# Shaping a nanobody against a bacterial flavin-nucleotide-binding protein

The nanobody covers a patch of this bacterial flavin-nucleotide-binding protein where several helices and loops surround exposed strands, mixing hydrophobic and charged side chains. All structures here are modeled, so every effect on binding is a prediction, not a measurement.

Target: MRRKEFEVRKKDQIEDVLKTAEVGYLAFNGPDGWPRITPLNFVYDGRVLWHGAIAGERFECLKADPRATFSAVGLYRYLPSHLASEENATSATAAFKSVLVRGRCRVIEDAEEKCAILNQIMAKYQPEGRYRKVSPQESIYSKVLLATGVYALTPEEMVGKFKFAQNKSEEDRRKIAAKLKEKGGPVDWIVAEEILKTLS

Starting nanobody: QVQLQESGGGLVQAGGSLRLSCAASGYDVRFLLMGWYRQAPGKEREFVAAIITPSDIAYADSVKGRFTISRDNAKNTVYLQMNSLKPEDTAVYYCAAGYRPSTEPDYWGQGTQVTVSS

Backbone model:
């Protein structure tokens, strides 16, 4: 069986993207047959975890049908056509690591677990601290904890799409990698090395 | 504002090892593109190593197999383990940081001298 040259199924590579991506997108079913998609601040601990309203369209849609797809993009670099060709615009592409996670959403009901997840979200997005730790015992949080939902997407299937010019000739891949290294930027070096890995 | 402080440089004999540290403040290193550059006297600053994630690491060809970049998220610190050092590794080593998707570093440390004697 032949796999596409961009497909990644190794769990550790997929999870690495999920642990470090800043924003993800949750897609879910609407009652009118149109798909919904919303951006999320999230953390990953084997589940995709976020917080949000306990009312509104997303809440109602996920209550009616808990199936969702989550996507995130990690490493990304646009590859201008002139890295391979000074004339042919079709040489332009992008290098990236993206992941898709399919699963079912659920509400986290336990107050201690809700607060633990909220603190994980704070630690990811506000690592400098400068807030009182979220706790059911802290009166400053009692109103917001009643108004805030905490949600988990449990993965049932995960797949990565890692694109590093695998569809180009060996000559073009070497040329692109060499030109990226000439620019000297850290992303350029990382992308160049990922492209070169595809040659072996 | 991101601030970077290098340490661990010094004098070492050829074949020896050093470990450089870069302590970051003002932002989480997990969400920064972190790297090491070096500049020998009379030469342009050159790329040494970079890390975004444990799976997104690169090295300059001249240091592959001898140098290892790593990070400790709990200490908000990036390391450069330098083994099998050569006289040509002599340089001021700079820690650098950038925001994604930037291709160039936005922040630089003050540098730490590494001198490899024969």
């Amino acid at each position: 069986m032949r796999r596409k040259e961009f497909e990644v199924r190794k769990k550790d590579q997929i999870e690495d993207v999920l642990k470090t991506a800043e924003v993800g997108y949750l897609a879910f079913n609407g009652p009118d047959g149109w798909p919904r998609i919303t951006p999320l601040n999230f953390v990953y601990d084997g589940r995709v975890l976020w917080h949000g309203a306990i009312a509104g369209e997303r809440f109602e849609c996920l209550k009616a049908d808990p199936r969702a797809t989550f996507s995130a993009v990690g490493l990304y670099r646009y590859l201008p056509s002139h890295l391979a060709s000074e004339e042919n615009a079709t040489s332009a592409t992008a290098a990236f690591k993206s992941v898709l996670v399919r699963g079912r959403c659920r509400v986290i009901e336990d107050a201690e677990e809700k607060c633990a997840i909220l603190n994980q979200i704070m630690a990811k997005y506000q690592p400098e601290g400068r807030y009182r730790k979220v706790s059911p015992q802290e009166s400053i949080y009692s109103k917001v904890l009643l108004a805030t939902g905490v949600y988990a997407l449990t993965p049932e299937e995960m797949v990565g799409k890692f694109k590093f010019a695998q569809n180009k000739s060996e000559e073009d891949r070497r040329k692109i990698a060499a030109k990226l290294k000439e620019k000297g930027g850290p992303v350029d070096w990382i992308v160049a090395e990922e492209i070169l890995k595809t040659l072996s | 504002q991101v601030q970077l402080q290098e340490s661990g440089g010094g004098l070492v004999q050829a074949g020896g090892s050093l470990r450089l540290s870069c302590a970051a403040s003002g932002y989480d290193v997990r969400f920064l593109l972190m790297g090491w550059y070096r500049q020998a006297p009379g030469k342009e600053r050159e790329f040494v190593a970079a890390i975004i994630t444990p799976s997104d690491i690169a090295y300059a060809d001249s240091v592959k197999g001898r140098f290892t970049i790593s990070r400790d998220n709990a200490k908000n610190t990036v390391y450069l383990q330098m083994n099998s050092l050569k006289p040509e590794d002599t340089a001021v080593y700079y820690c650098a940081a950038g925001y994604r998707p930037s291709t160039e570093p936005d922040y630089w440390g003050q540098g730490t001298q590494v001198t490899v004697s024969s």

Numbering runs sequentially along each chain, not by an antibody scheme. Each variant is made from, and compared with, the best design so far.

## 1. D56Y

In the binder's CDR2, D56 forms a salt bridge with target K97 and touches L75 and I190, but lies near the like-charged E194. What does tyrosine do here?

Result: The mutation is expected to reduce affinity sharply, and the starting design stays. No reliable binding pose emerges. Losing the charge pair while adding a bulky ring may be responsible.

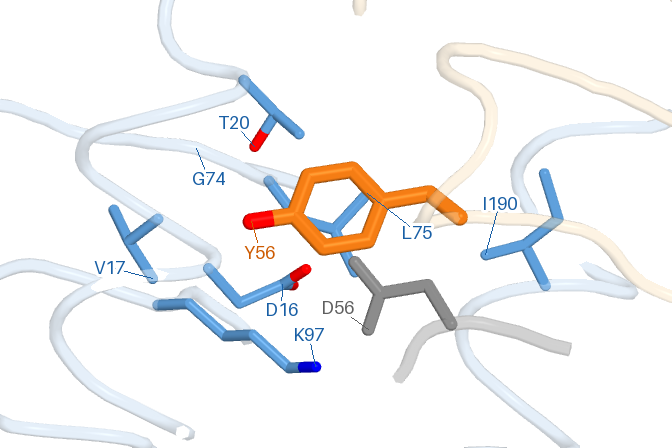
D56Y near target L75, K97 and I190, with the old side chain gray, the new one orange and target residues blue. These views use one predicted model apiece and draw its polar contacts as dashes; only those that persist from model to model count as bonds in the text.

## 2. R30L, L33I, S102R

In CDR1, R30 grazes target A123 and K124, and L33 rests on P186 and V187. CDR3's S102 just reaches V187. How does replacing all three play out?

Result: Affinity is expected to fall, so the variant is dropped. L30 only brushes target T20, I33 keeps P186 but loses V187, and R102 finds no stable partner. Thinner hydrophobic packing could explain the loss, though no mutation is isolated.

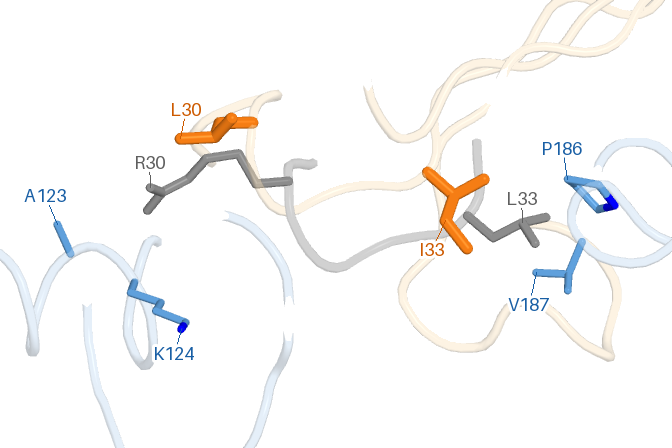
R30L and L33I with target A123, K124, P186 and V187.

## 3. R30S, T103S, P105V

Binder R30 is marginal at the interface, while in CDR3, T103 contacts target R77 and P105 contacts P186. What follows from these three substitutions?

Result: Predicted affinity is about the same, and the starting design remains. V105 keeps target P186, and both serines make only glancing contacts. Binder Y27, T53 and R100 gain packing while D56 leaves target L75, so gains and losses may cancel.

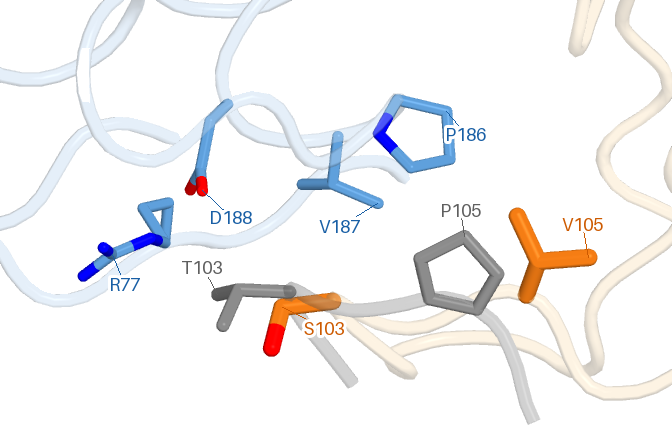
T103S and P105V with target R77, P186 and V187.

## 4. D56S

Binder D56 sits between the target's positive K97 and negative E194. How does a small, neutral serine compare?

Result: D56S is expected to reduce affinity and is set aside. Serine hydrogen-bonds to target K97 but gives up the salt bridge and the packing on L75 and I190. These apparently outweigh any repulsion from E194.

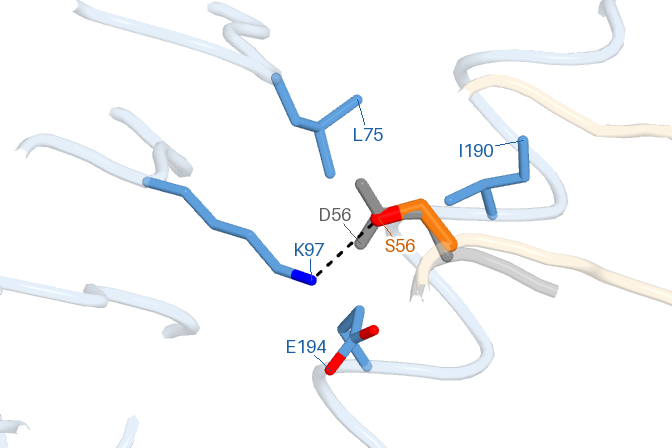
D56S among target L75, K97, I190 and E194.

## 5. F31L, G98Q, P105I

CDR1's F31 skims target T20 and K124. In CDR3, G98 has no stable contact and P105 lies on target P186. What is their combined replacement worth?

Result: This set is expected to enhance affinity and becomes the best design so far. Q98 packs on target P186, I105 on G185, and L31 grazes E22; binder S55 also settles against target D16. Glutamine plausibly fills space that glycine left empty, but the three mutations share the credit.

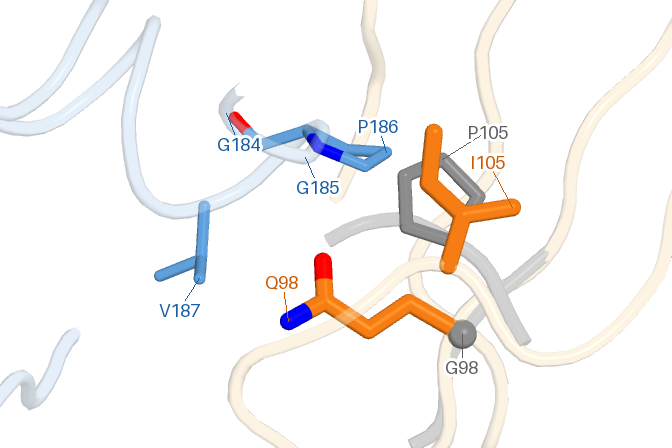
P105I and G98Q by target G184 to V187, with the earlier binder superimposed on the new pose.

## 6. I52L

CDR2's I52 contacts target V187 and I190. Does moving its branch point matter?

Result: Leucine is expected to enhance affinity and is carried forward. L52 packs on target L75 instead. Binder Q98 now packs on V187 and hydrogen-bonds to its backbone, and L31 meets target E22, although R30 loses Y125 and P127. Leucine's shape may suit the strand surface while leaving V187 to Q98.

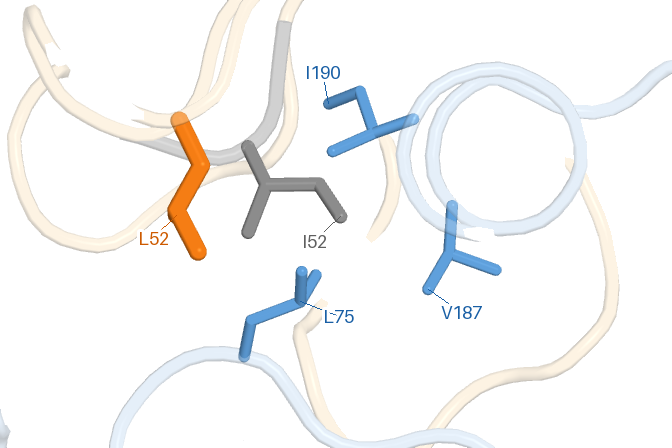
I52L with target L75, V187 and I190.

## 7. L52V, R100A, I105W

Binder L52 touches target L75, R100 hydrogen-bonds to the T20 backbone, and I105 now rests on P186. What happens when two shrink and one grows?

Result: A large drop in affinity is predicted, and the variant is discarded. The pose shifts: V52 lies on target P186, V187 and I190, A100 has no steady contact, and W105 packs on G185 and P186 and bonds to the G184 backbone. Binder Q98 loses target V187, so the new contacts probably come at the cost of more useful ones.

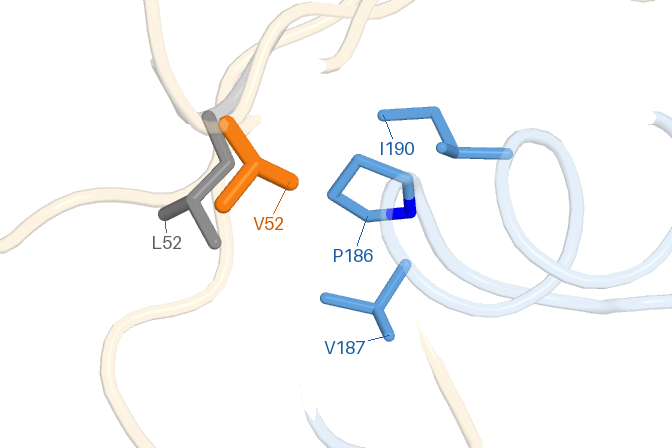
L52V by target P186, V187 and I190, with the earlier binder superimposed on the new pose.

## 8. L31R, I105V

Binder L31 lies against the target's acidic E22, and I105 against P186. How do a positive charge and a shorter side chain fare?

Result: Expected affinity hardly moves, and the design from variant 6 stays. R31 forms a salt bridge with target E22, while V105 only skims G185 and P186. The effects may offset each other, or both may be small.

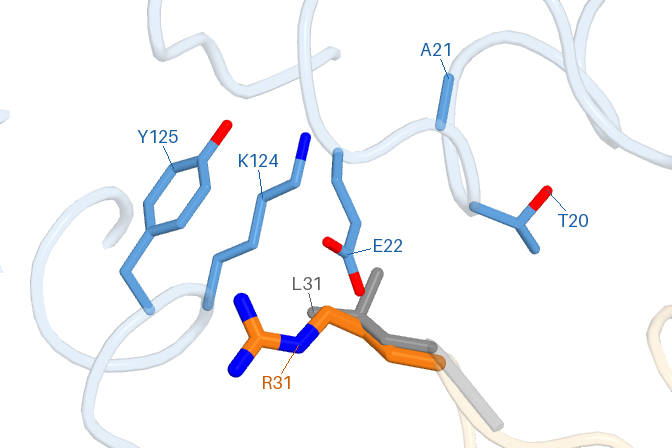
L31R near target T20, E22, K124 and Y125.

## 9. I105F

Binder I105 covers target P186. What does an aromatic ring do in its place?

Result: The ring is expected to reduce affinity greatly and is not kept. F105 has no lasting target contact. Binder Q98 loses its bond to target V187, D56 leaves L75, and L31 trades E22 for K124. A poor local fit seems to unsettle the wider interface.

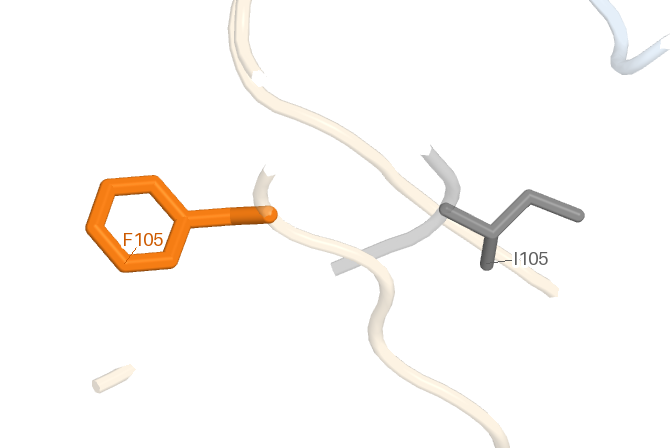
I105F, with the earlier binder superimposed on the new pose and no target residue close enough to draw.

## 10. I105L

Leucine matches the size of binder I105, which packs on target P186. Are the two interchangeable?

Result: Predicted affinity falls steeply, so isoleucine stays. L105 still touches target P186, but binder Q98 loses both P186 and V187, including the hydrogen bond. Compact side chains such as isoleucine, valine and proline may leave Q98's site accessible, whereas leucine and the aromatics carry their bulk farther out.

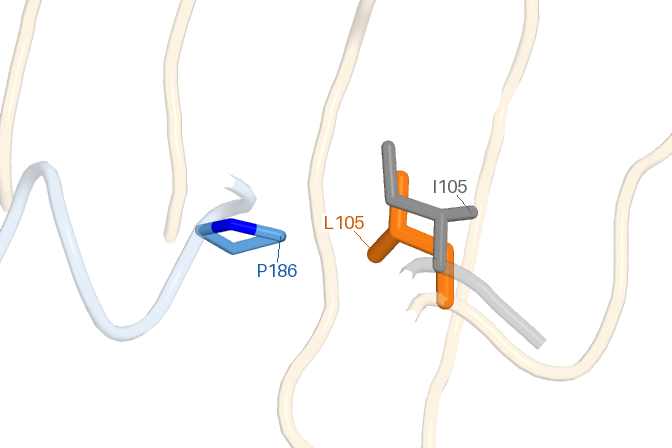
I105L beside target P186.

## 11. D28T, L31F

In CDR1, D28 contacts target P127 and L31 contacts E22. What comes of removing the charge and restoring the original phenylalanine?

Result: The pair is expected to enhance affinity greatly, giving a new best design so far. T28 keeps target P127, and F31 spreads across T20, A21, E22, K124 and Y125. Binder R30 bonds to the target's K19 backbone, and P54 and S55 pack on D16. The same ring was marginal at the start, so its fit likely depends on D28T or the earlier mutations.

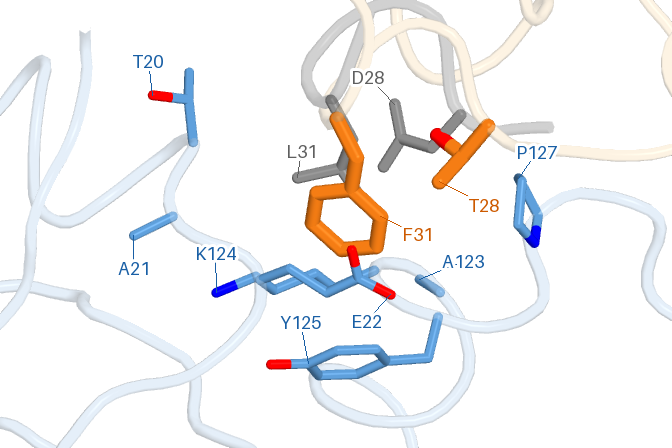
L31F and D28T with target T20, A21, E22, K124, Y125 and P127.

## 12. L52F

Binder L52 rests on target L75. How does a larger hydrophobic side chain behave there?

Result: Little change in affinity is expected, and leucine is retained. F52 reaches target T20, G74 and L75, and binder P101 gains Y76, but R100 loses its bond to the T20 backbone. The extra packing may merely pay for that loss.

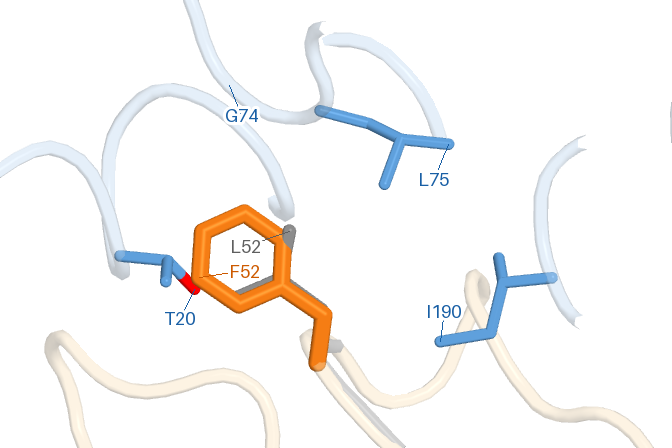
L52F among target T20, G74, L75 and I190.

## 13. F31V, A50D, A58S

Binder F31 fills the site around target T20 and Y125. In CDR2, A50 touches target P186 and I190, and A58 touches W189, I190 and E193. What if the ring shrinks and both alanines turn polar?

Result: These mutations are expected to reduce affinity severely and are rejected. No dependable pose is found. Burying a charge against hydrophobic residues and removing the ring are both plausible causes.

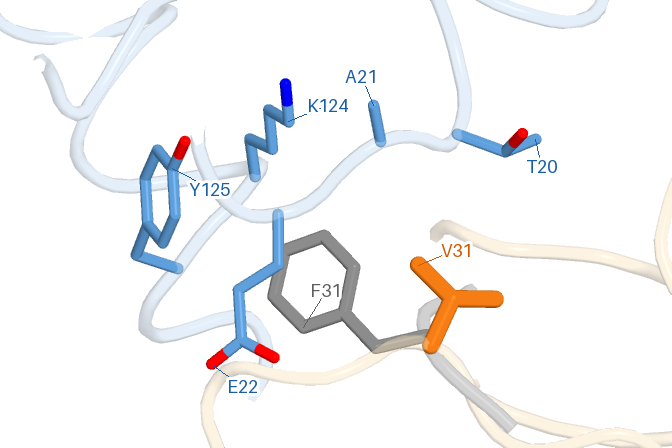
F31V near target T20, E22, K124 and Y125, with the variant superimposed on the earlier pose.

## 14. R30D

Binder R30 now hydrogen-bonds to the target's K19 backbone and packs on T20 and K124. With two target lysines nearby, what does charge reversal do?

Result: Lower affinity is predicted, so arginine remains. D30 only grazes target T20 and K124; binder F31 loses T20, and P54 and S55 lose their packing on D16. In this design, arginine's reach and hydrogen bonding seem to matter more than matching the lysines' charge.

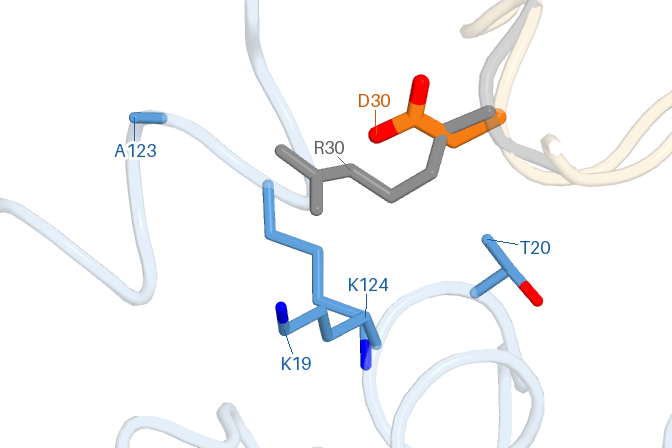
R30D near target K19, T20 and K124.

## 15. F31N, D56F, R100L

Binder F31 packs between target T20 and Y125, D56 pairs with K97, and R100 bonds to the T20 backbone. What is the effect of reversing all three polarities?

Result: The variant is expected to reduce affinity drastically and goes no further. N31 hydrogen-bonds to target E22 but loses the ring's other contacts. F56 packs on target L75, K97 and I190 without a salt bridge, and L100 makes only faint contacts. Each mutation removes an interaction, so all may contribute.

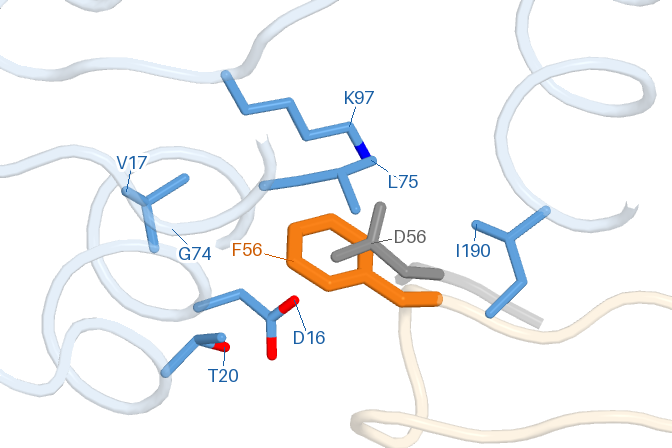
D56F among target D16, T20, L75, K97 and I190.

## 16. G35K, D56Y

Binder G35 lies just within reach of target P186, and D56 contacts L75 and K97. How do two larger side chains fare?

Result: Expected affinity drops far, and the pair is abandoned. No convincing pose forms, as with D56Y alone in variant 1. Lysine may add crowding, but its effect cannot be separated.

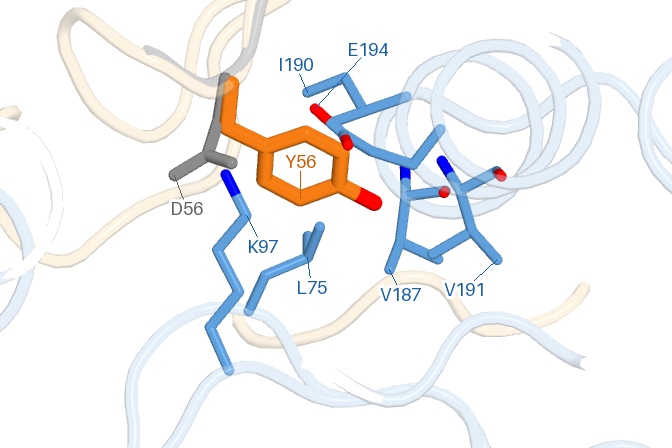
D56Y near target L75, K97, I190 and E194, with the variant superimposed on the earlier pose.

## 17. R30K, Q98G

Binder R30 and Q98 hydrogen-bond to the backbones of target K19 and V187, respectively, and both add packing. What happens with lysine and the original glycine?

Result: A large loss of affinity is expected, so neither is adopted. K30 keeps the charge but only brushes target K19, T20 and K124, and G98 has no stable contact. Binder T53 and S55 also lose packing on target D16. Two separate anchors appear to loosen together.

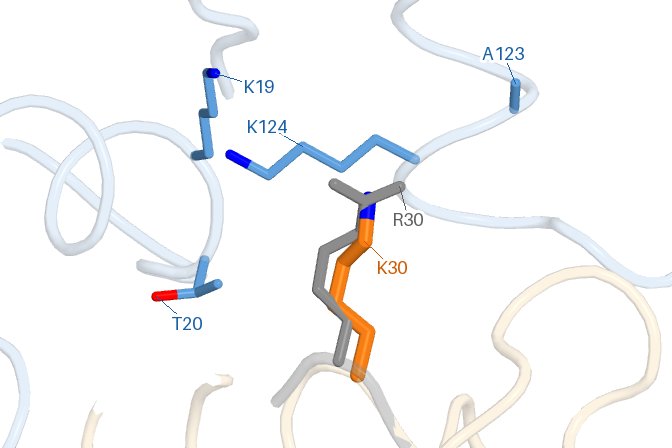
R30K near target K19, T20 and K124.

## 18. F31M, I51F, S55G

Binder F31 lies in its site by target Y125. In CDR2, I51 skims target I190, and S55 packs on and hydrogen-bonds to D16. How does this combination compare?

Result: It is expected to reduce affinity considerably and is not carried forward. M31 retains only target E22 and Y125, and F51 remains marginal. G55 bonds through its backbone to target D16 and K97 but loses serine's side-chain contacts, and binder P54 leaves D16. Poorer packing at both sites likely contributes.

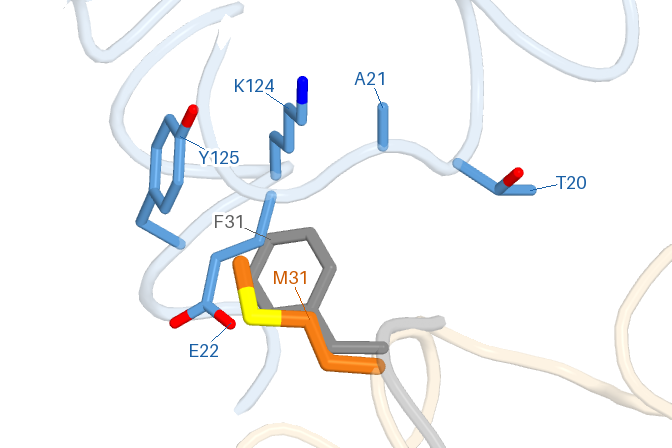
F31M with target T20, E22, K124 and Y125.

## The final design

The best design overall is variant 11, carrying D28T, I52L, G98Q and P105I. Its interface is modeled with confidence, and its predicted affinity is far above that of the start.

Final nanobody: QVQLQESGGGLVQAGGSLRLSCAASGYTVRFLLMGWYRQAPGKEREFVAAILTPSDIAYADSVKGRFTISRDNAKNTVYLQMNSLKPEDTAVYYCAAQYRPSTEIDYWGQGTQVTVSS

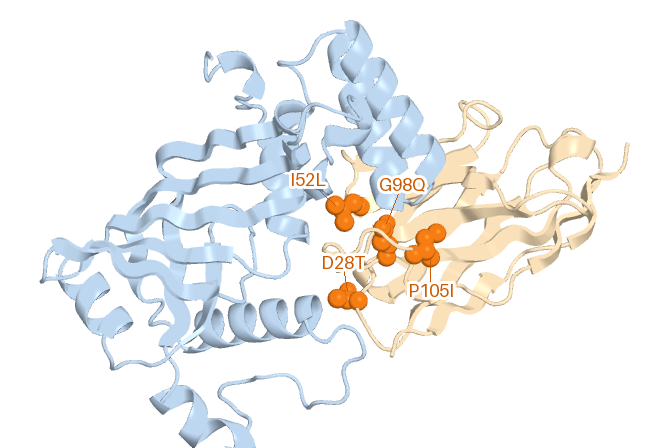
The final complex, with the target pale blue, the binder pale orange and side chains that differ from the start as orange spheres.

## What this target wants

Around target K19 to E22, K124 and Y125, the predictions favor phenylalanine at binder position 31 and arginine at 30, with threonine at 28 against target P127. The evidence for 28 and 31 comes only from combined mutations.

On the strands, they favor aspartate at binder 56 to pair with target K97, and leucine at 52 to cover L75; phenylalanine at 52 does about as well. In the final model, binder S55 holds target D16 and R100 bonds to the T20 backbone.

Along target P186 to I190, they favor glutamine at binder 98 to reach the V187 backbone, and compact isoleucine at 105. Binder L33, Y37, F47, A50 and A58 supply further packing there.

The predictions argue against leucine or aromatics at binder 105, losing the charge at 56, an acid at 30 and, less certainly, polar replacements for A50 and A58. They favor side chains whose shape preserves their neighbors' hydrogen bonds over those that simply add contact.